Biochemist: Our target is the GOLD domain of endoplasmic reticulum vesicle protein 25 from Eremothecium gossypii. The site spans several strands and their adjoining loops, and the binder is an antibody Fv.

Target: PFCIRDFVEAGNQVVITMESDGRVGDGQVLSFYVIDSMGNEHRRKKNFAEKLNVAFTAPSSAVFDVCFENKAEAAGRSLMRNVEVNIES

Starting Fv: VH: QVQLVQSGAEVKKPGASVKVSCKASGYTFTFYLMNWMRQAPGQGLEWMGWIGPEYGDIKYADKFQGRVTFTLDTSISTAYMELSRLRSDDTAVYYCARFVNSLGYVEYYWGQGTLVTVSS VL: DVVMTQSPLSLPVTLGQPASISCRSSQSLDDEFIDPSLHWYLQKPGQSPQLLIYKVSNRASGVPDRFSGSGSGTDFTLKISRVEAEDVGVYYCMQYQFFIPTFGQGTKLEIK

In silico complex, binder last:
């Protein structure tokens, strides 16, 4: 998986946007998850394609890992796409 | 394995303060929030707040704001909850707990509870 | 804060019969990106609470399969397919969806 890691203070908003130039049916099978340094899962989605828009407020200060996986790559198919992640206060 | 061991039972008079300890072992104390709850006799569970050792975050439940203080001694992996200006309706079993919403499951650990009795 | 409301608060049940407990949250626990953090505890007489069901429907280690959980949104249910004497106690639902835990009032299960 590809992960982006940042410290977020309690109360700050985490905004994740991802856009892929692939399309549904291209064999792209994306998943993502957000885990903090305390081991808590905050968000998760499996088996999606094309785009992602997610926001949440950090309930406590922690380091957050935002990780993406393309199951097509794990199955020997590579679909490289643009991914943008923004963390805003 | 994770263990949370609390201090022993206490008897207090109205107007006094009580300080309950919770000693943690089996994990890195500073990486996790410590929650505090209480349960009055015959009543349900009530959240009092949490403290985050690593970054110093504290959240008190509104009901206890101004009467409760959470502190830590990280050198002995111990969290403390102090409740002041005690009244008879503060009689309860007090619990510390570590709650983690792990991927696909949960890691929720509770202390054994500390009975605090407030009587005139 | 999310208010959790249980019903019934008192549940007398004949040994061997099914039982059902409802828990309603003041706001939806559904989210496209996170499973509901809704759990059930049993507090047996004289004991600390013990986790029965986590994340709506998953049995904790050692919990018999006669216990099951279900639900979504604001409505959640714990079922016991066949009540046994050891099931006596107070059942609580708990949510930790938003990292401030809140608990239902409790349902006292008794054998009648």
């Amino acid at each position: 998986p590809f992960c982006i890691r940042d410290f977020v203070e309690a109360g700050n908003q985490v905004v994740i946007t991802m856009e892929s130039d692939g399309r549904v049916g291209d064999g792209q099978v994306l998943s993502f998850y957000v885990i903090d340094s305390m081991g808590n899962e905050h968000r998760r989605k499996k088996n999606f394609a094309e785009k992602l828009n997610v926001a949440f407020t950090a309930p406590s200060s922690a380091v957050f890992d935002v990780c993406f996986e393309n199951k097509a790559e794990a199955a020997g198919r590579s679909l490289m796409r643009n991914v943008e992640v923004n963390i805003e206060s | 394995q994770v263990q949370l061991v609390q201090s022993g039972a206490e008897v207090k008079k109205p107007g006094a303060s009580v300080k309950v300890s919770c000693k943690a072992s089996g994990y890195t104390f500073t990486f996790y929030l410590m929650n505090w709850m209480r349960q009055a006799p015959g009543q349900g569970l009530e959240w009092m707040g949490w403290i985050g050792p690593e970054y110093g975050d504290i959240k008190y439940a509104d009901k206890f704001q101004g009467r409760v203080t959470f502190t830590l001694d990280t050198s002995i992996s111990t969290a403390y909850m102090e409740l002041s200006r005690l009244r008879s309706d503060d009689t309860a079993v007090y619990y510390c707990a570590r709650f983690v919403n792990s991927l696909g499951y949960v890691e929720y650990y509770w202390g054994q509870g500390t009975l605090v009795t407030v009587s005139s | 804060d999310v208010v959790m409301t249980q019903s019934p608060l008192s549940l007398p049940v004949t040994l061997g019969q099914p039982a059902s407990i409802s828990c309603r949250s003041s706001q939806s626990l559904d989210d496209e990106f996170i499973d509901p953090s809704l759990h059930w505890y049993l507090q047996k007489p004289g004991q600390s609470p013990q986790l029965l069901i986590y994340k709506v429907s998953n049995r904790a280690s050692g919990v018999p399969d006669r216990f099951s959980g279900s639900g979504s949104g604001t409505d959640f249910t714990l079922k016991i397919s066949r009540v046994e004497a050891e099931d006596v106690g107070v059942y609580y639902c708990m949510q930790y969806q938003f990292f401030i835990p809140t608990f239902g009032q409790g349902t006292k299960l008794e054998i009648k």

Structural biologist: Every structure, and every gain, loss or tie in binding, is a computed estimate rather than a measurement. Numbering runs sequentially along each chain, without an antibody scheme. Binder residues carry VH or VL, and all others belong to the target. Each mutation is made in the parent, the best design so far, and compared with it.

Biochemist: The first round is VH Asn101→Gln, in CDR-H3, where the asparagine's backbone hydrogen-bonds to the target's Asn40 and Glu41. Is the variant predicted to be worse at binding than the parent?

Structural biologist: Yes, far worse. No reliable pose emerges, so I can't describe new contacts. Glutamine keeps the amide but adds a methylene, which may be more than this position accommodates.

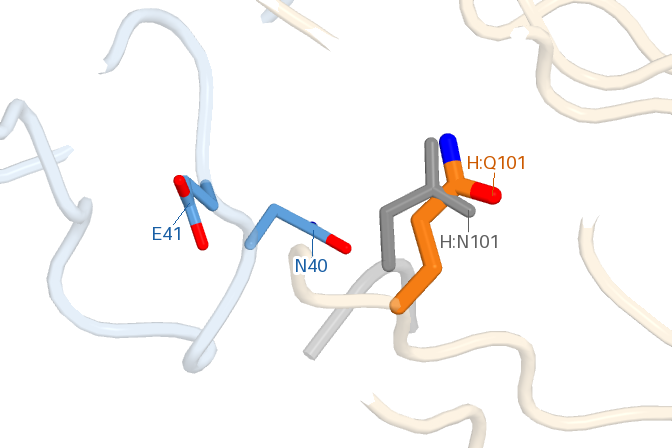
VH Asn101→Gln near Asn40 and Glu41, with the old side chain gray, the new one orange and target residues blue. Each close-up shows one of several predicted models, with close polar atoms joined by dashes; the discussion ignores those that don't recur across predictions.

Biochemist: Would VH Asn101→Leu, at that same hydrogen-bonding position, be expected to bind less well than the parent?

Structural biologist: Yes, much less well, and its placement is again uncertain. Leucine is close to asparagine in size but nonpolar, suggesting that length isn't the only requirement.

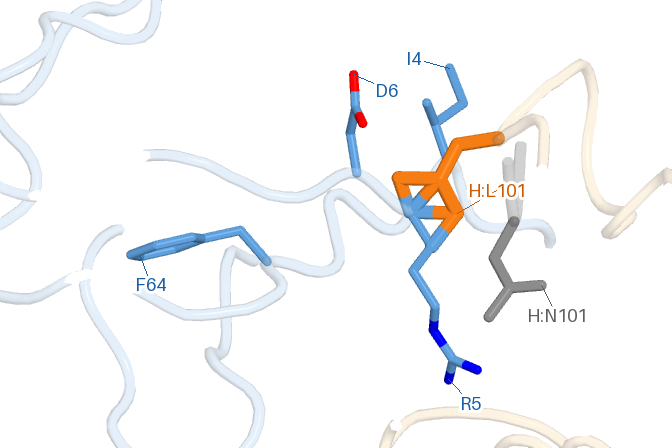
VH Asn101→Leu, with the parent overlaid on the variant's pose and target Ile4, Arg5, Asp6 and Phe64 drawn.

Biochemist: In CDR-H1, VH Phe31 only grazes Met38. What's the predicted binding outcome of VH Phe31→Lys?

Structural biologist: An improvement, and this becomes the parent. Lysine just brushes Ser37 and Met38, so contacts explain little. A charged side chain may suit this peripheral spot better than an underused hydrophobic ring.

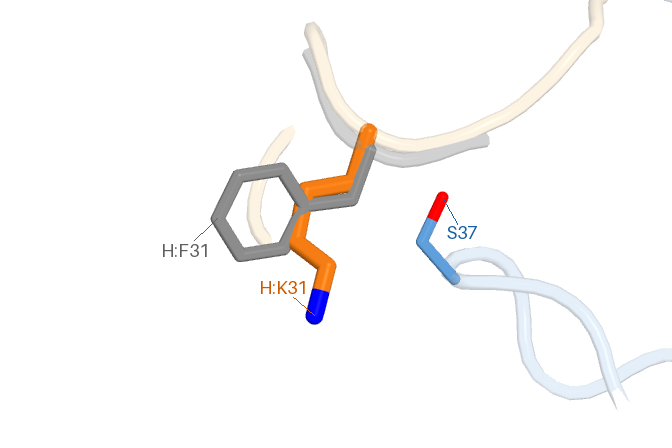
VH Phe31→Lys beside target Ser37.

Biochemist: VH Ser102, in CDR-H3, lightly touches Gly39 and Glu41. What's the modelled effect of VH Ser102→Gly on binding?

Structural biologist: Negligible, so the parent stays. Glycine makes the same faint contacts, with some packing gained and lost elsewhere. The hydroxyl seems dispensable.

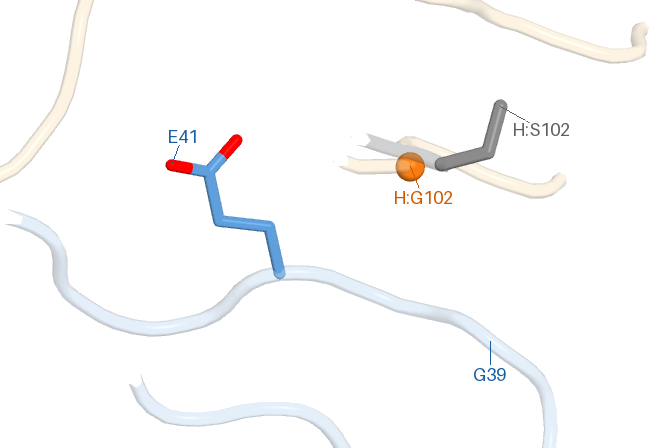
VH Ser102→Gly with target Gly39 and Glu41.

Biochemist: Back to VH Asn101 and its backbone bonds to Asn40 and Glu41. Is VH Asn101→Thr a worse binder than the parent in the predictions?

Structural biologist: Yes, worse. Both bonds survive, though VH Val100 loses its packing against Asn40, and VL Asp35 sits near the like-charged Glu41. Given all three replacements, I suspect asparagine's particular shape and polarity support the loop's conformation.

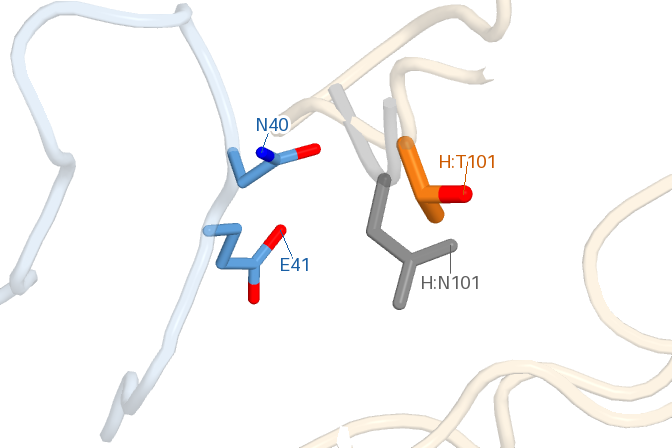
VH Asn101→Thr with target Asn40 and Glu41.

Biochemist: VH Trp50, in CDR-H2, rests against Ser60. Would VH Trp50→Lys be predicted to bind less well?

Structural biologist: No, about as well, and it isn't kept. Lysine hydrogen-bonds to Ser60 and the backbone of Pro59, plausibly making up for the ring's lost packing.

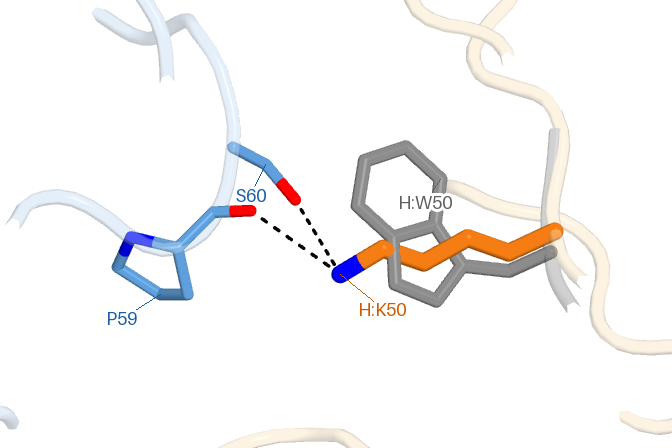
VH Trp50→Lys with target Pro59 and Ser60.

Biochemist: VH Leu103, in CDR-H3, lies against Ile35 and Glu41. What does VH Leu103→Phe do to computed binding?

Structural biologist: There's no meaningful shift, so the parent stands. Phenylalanine contacts Glu41 and Arg44, and its backbone hydrogen-bonds to Glu41. Extra hydrophobic bulk apparently offers little beside these charged residues.

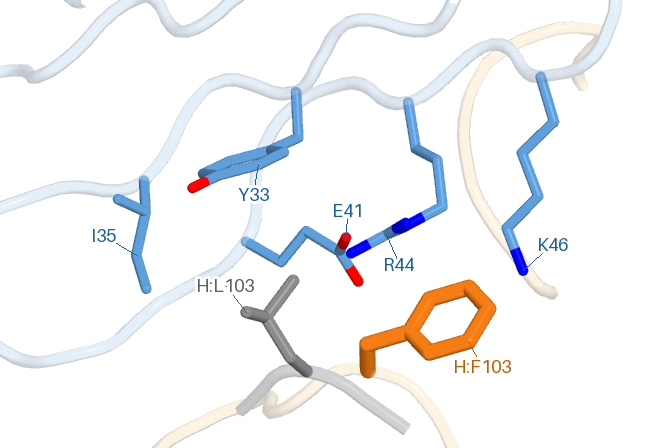
VH Leu103→Phe among target Tyr33, Ile35, Glu41, Arg44 and Lys46.

Biochemist: VH Tyr55, in CDR-H2, packs against Phe7, Ser61 and Ala62. Give me a verdict on the predicted binding consequence of VH Tyr55→Phe.

Structural biologist: Neutral. Phenylalanine meets the same residues, so the ring probably does the work without the hydroxyl. Tyrosine stays.

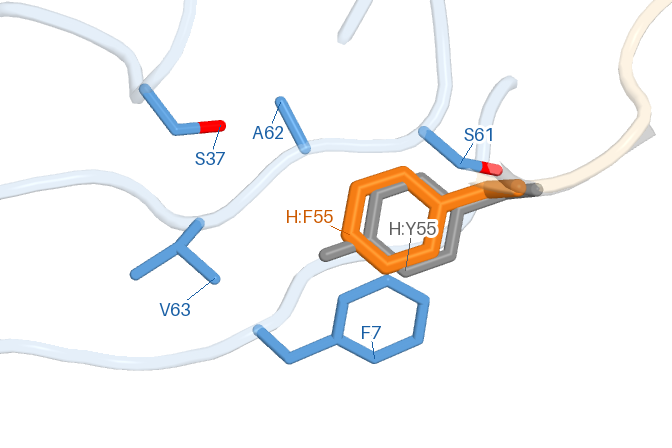
VH Tyr55→Phe with target Phe7, Ser37, Ser61, Ala62 and Val63.

Biochemist: VH Val100, in CDR-H3, sits on Gly39 and Asn40. Is VH Val100→Ile modelled as a worse binder than the parent?

Structural biologist: No, they're comparable, and valine remains. Isoleucine also reaches Met38, and VH Lys31 gains a hydrogen bond to the Ser37 backbone, but CDR-H2 loses some packing against Ser61 and Ala62. Those changes may cancel.

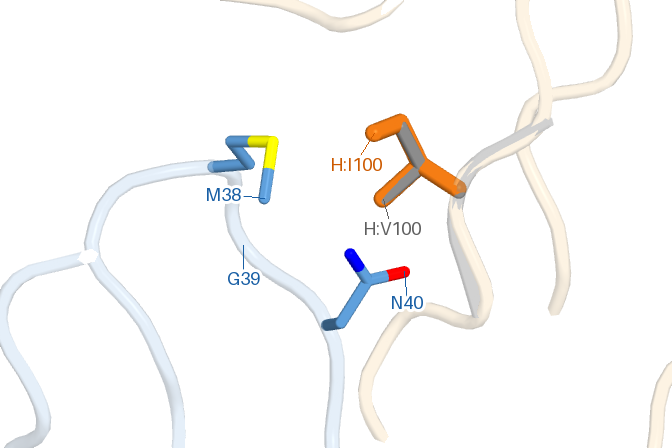
VH Val100→Ile with target Met38, Gly39 and Asn40.

Biochemist: VL Phe98, in CDR-L3, has no consistent contact with the target. Would you expect VL Phe98→Gly to bind less well?

Structural biologist: No, it's predicted to bind better, and it joins VH Lys31 in the parent. Glycine only skims Pro59, but neighbouring VL Phe99 now also packs against Met38 and Ser60. Removing one ring may give the next the room or backbone freedom to settle in.

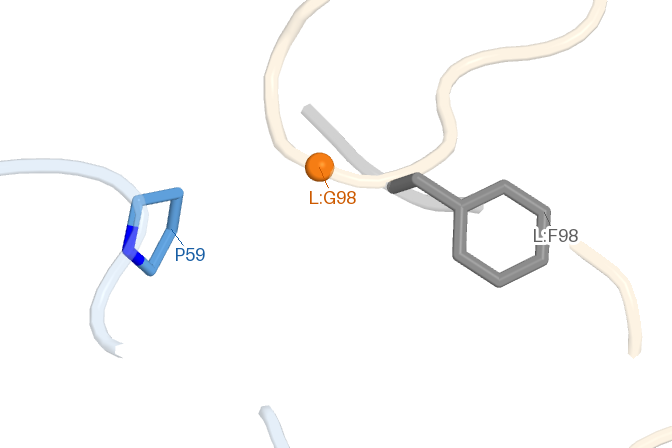
VL Phe98→Gly beside target Pro59.

Biochemist: In this new parent, VH Tyr55 still touches Phe7, Ser61 and Ala62. What's the computed outcome of VH Tyr55→Phe here?

Structural biologist: Again no real shift, and it isn't carried forward. The ring keeps its partners, while VL Phe33 picks up Leu52. The hydroxyl looks optional in both backgrounds.

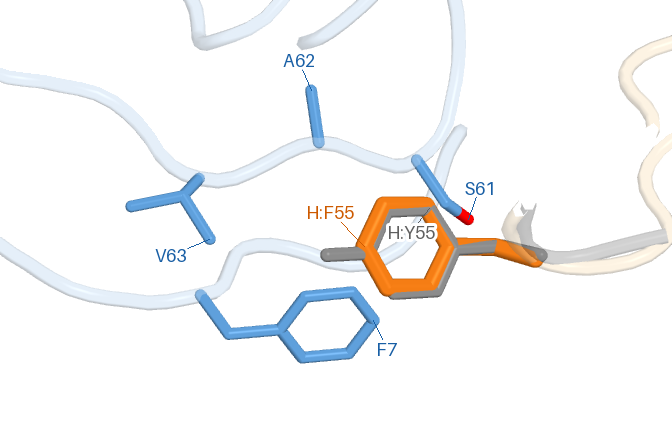
VH Tyr55→Phe with target Phe7, Ser61, Ala62 and Val63.

Biochemist: VH Leu33, in CDR-H1, contacts both Met38 and Ser60. Sum up the predicted effect of VH Leu33→Tyr.

Structural biologist: Decline, and a large one. There's no trustworthy pose to inspect. Leucine bridges two target loops, and my inference is that a long, rigid tyrosine doesn't fit there.

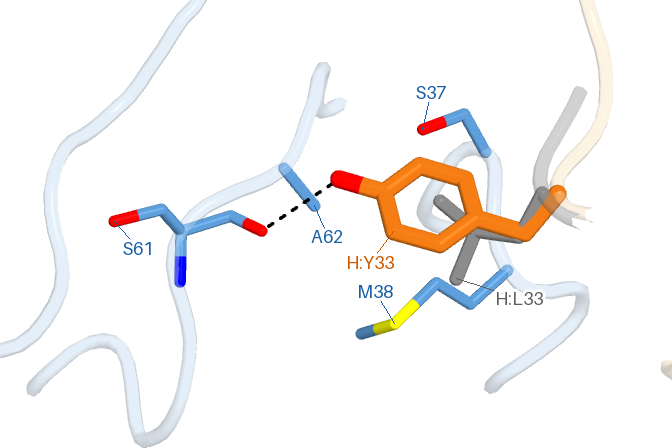
VH Leu33→Tyr, with the parent overlaid on the variant's pose and target Ser37, Met38, Ser61 and Ala62 drawn.

Biochemist: VH Asp57, in CDR-H2, sits against Ser61 and hydrogen-bonds to its side chain and backbone. Is VH Asp57→Asn predicted to be worse at binding?

Structural biologist: Yes, far worse, and the complex can't be modelled with confidence. Aspartate can accept hydrogen bonds on both carboxylate oxygens. Asparagine drops the charge and swaps one acceptor for a donor, which could spoil the pairing with Ser61.

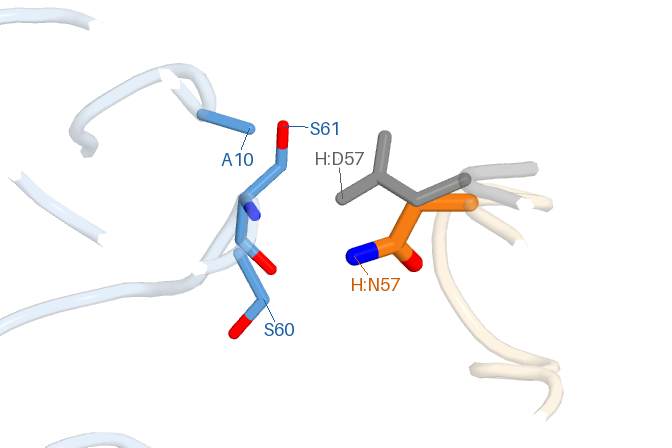
VH Asp57→Asn with target Ala10, Ser60 and Ser61.

Biochemist: VL Phe33, in CDR-L1, nestles among the target's Phe32, Arg43, Lys45 and Val54, and bonds backbone to backbone with Arg44. Would VL Phe33→Tyr bind less well in the model?

Structural biologist: No, about as well, so the parent is unchanged. Tyrosine preserves all those interactions, and its hydroxyl seems to be accommodated without contributing.

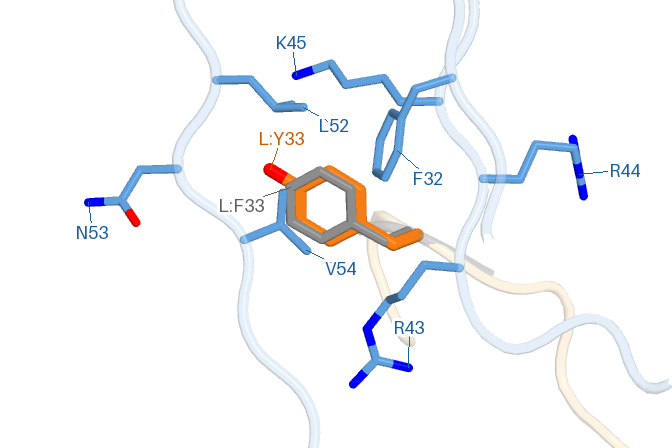
VL Phe33→Tyr among target Phe32, Arg43, Arg44, Lys45 and Val54.

Biochemist: VL Phe99, in CDR-L3, now covers Met38, Asn40, His42, Pro59 and Ser60. What's the expected binding outcome of VL Phe99→Asn?

Structural biologist: A slight reduction, so phenylalanine stays. Asparagine keeps only the Pro59 packing but hydrogen-bonds to Ser60. That bond, with new ones from VH Ser102 to Gly39 and VL Glu32 to Arg44, may cushion the loss of the ring.

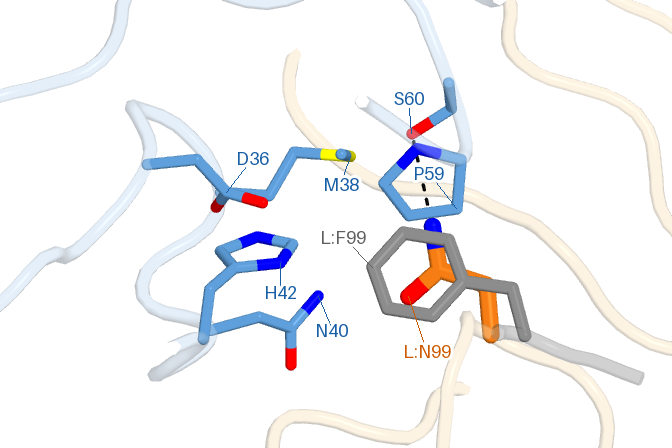
VL Phe99→Asn with target Met38, Asn40, His42, Pro59 and Ser60.

Biochemist: In the current parent, VH Leu103 packs against Glu41 alone. A verdict on the modelled consequence of VH Leu103→Lys?

Structural biologist: Improvement, though slight, and it enters the parent. Lysine also lies against Glu41, and positive charge may suit that acidic neighbour better than leucine or phenylalanine does. But it forms no salt bridge, and the one between VL Lys55 and Glu41 disappears, so the contacts don't settle the reason.

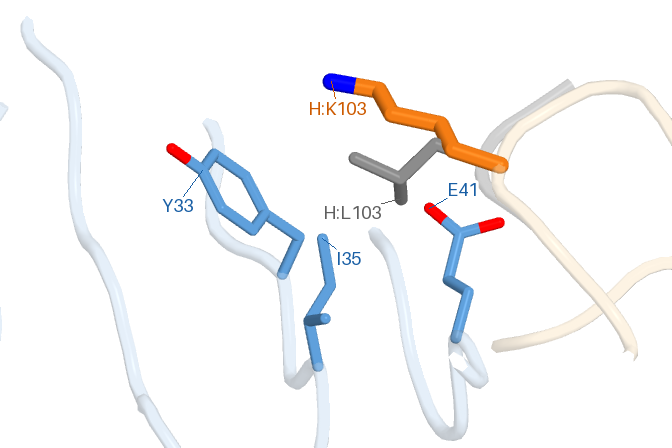
VH Leu103→Lys with target Tyr33, Ile35 and Glu41.

Biochemist: VL Ile34, in CDR-L1, touches Glu41 and His42. Is VL Ile34→Trp predicted to bind worse than that parent?

Structural biologist: No, they're comparable, and isoleucine is retained. Tryptophan leans on Arg43 instead, while VL Glu32 gains a backbone hydrogen bond to Arg44 and VL Phe33 reaches Leu52. It looks like an even trade.

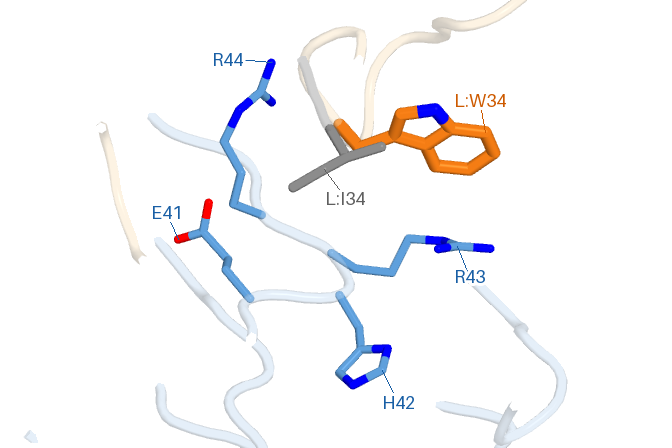
VL Ile34→Trp with target Glu41, His42, Arg43 and Arg44.

Biochemist: Which design ranks highest across the rounds?

Structural biologist: The one combining VH Phe31→Lys, VL Phe98→Gly and VH Leu103→Lys. It's predicted to bind far better than the start, with a confidently modelled interface.

Its sequence: VH: QVQLVQSGAEVKKPGASVKVSCKASGYTFTKYLMNWMRQAPGQGLEWMGWIGPEYGDIKYADKFQGRVTFTLDTSISTAYMELSRLRSDDTAVYYCARFVNSKGYVEYYWGQGTLVTVSS VL: DVVMTQSPLSLPVTLGQPASISCRSSQSLDDEFIDPSLHWYLQKPGQSPQLLIYKVSNRASGVPDRFSGSGSGTDFTLKISRVEAEDVGVYYCMQYQGFIPTFGQGTKLEIK

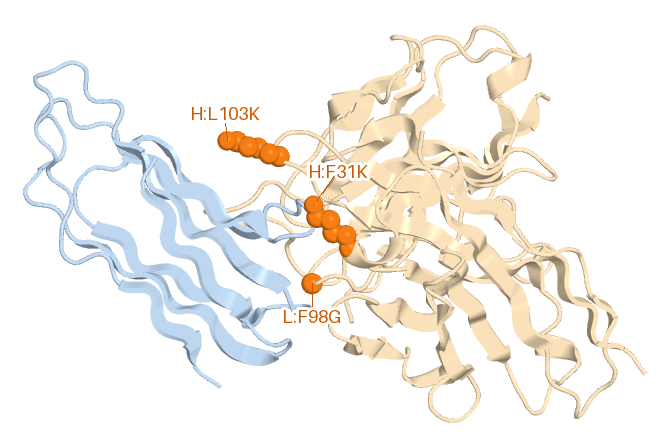
The whole final complex, with the target pale blue, the binder pale orange and side chains that differ from the start as orange spheres.

Biochemist: So what does this target want from a binder?

Structural biologist: The predictions favor keeping VH Leu33 against Met38 and Ser60, the VH Asp57 carboxylate on Ser61, and VH Asn101 where CDR-H3 bonds to Asn40 and Glu41. Either phenylalanine or tyrosine serves at VH 55, against Phe7, and at VL 33, beside Phe32 and Val54. At VL 99, phenylalanine has a small edge over asparagine.

Around those contacts, they favor lysine at VH 31, glycine at VL 98 and, mildly, lysine at VH 103. Larger hydrophobic side chains at VH 100, VH 103 or VL 34 bring no clear benefit. Above all, they argue against tyrosine at VH 33, asparagine at VH 57, and glutamine, leucine or threonine at VH 101, however conservative some of those mutations look.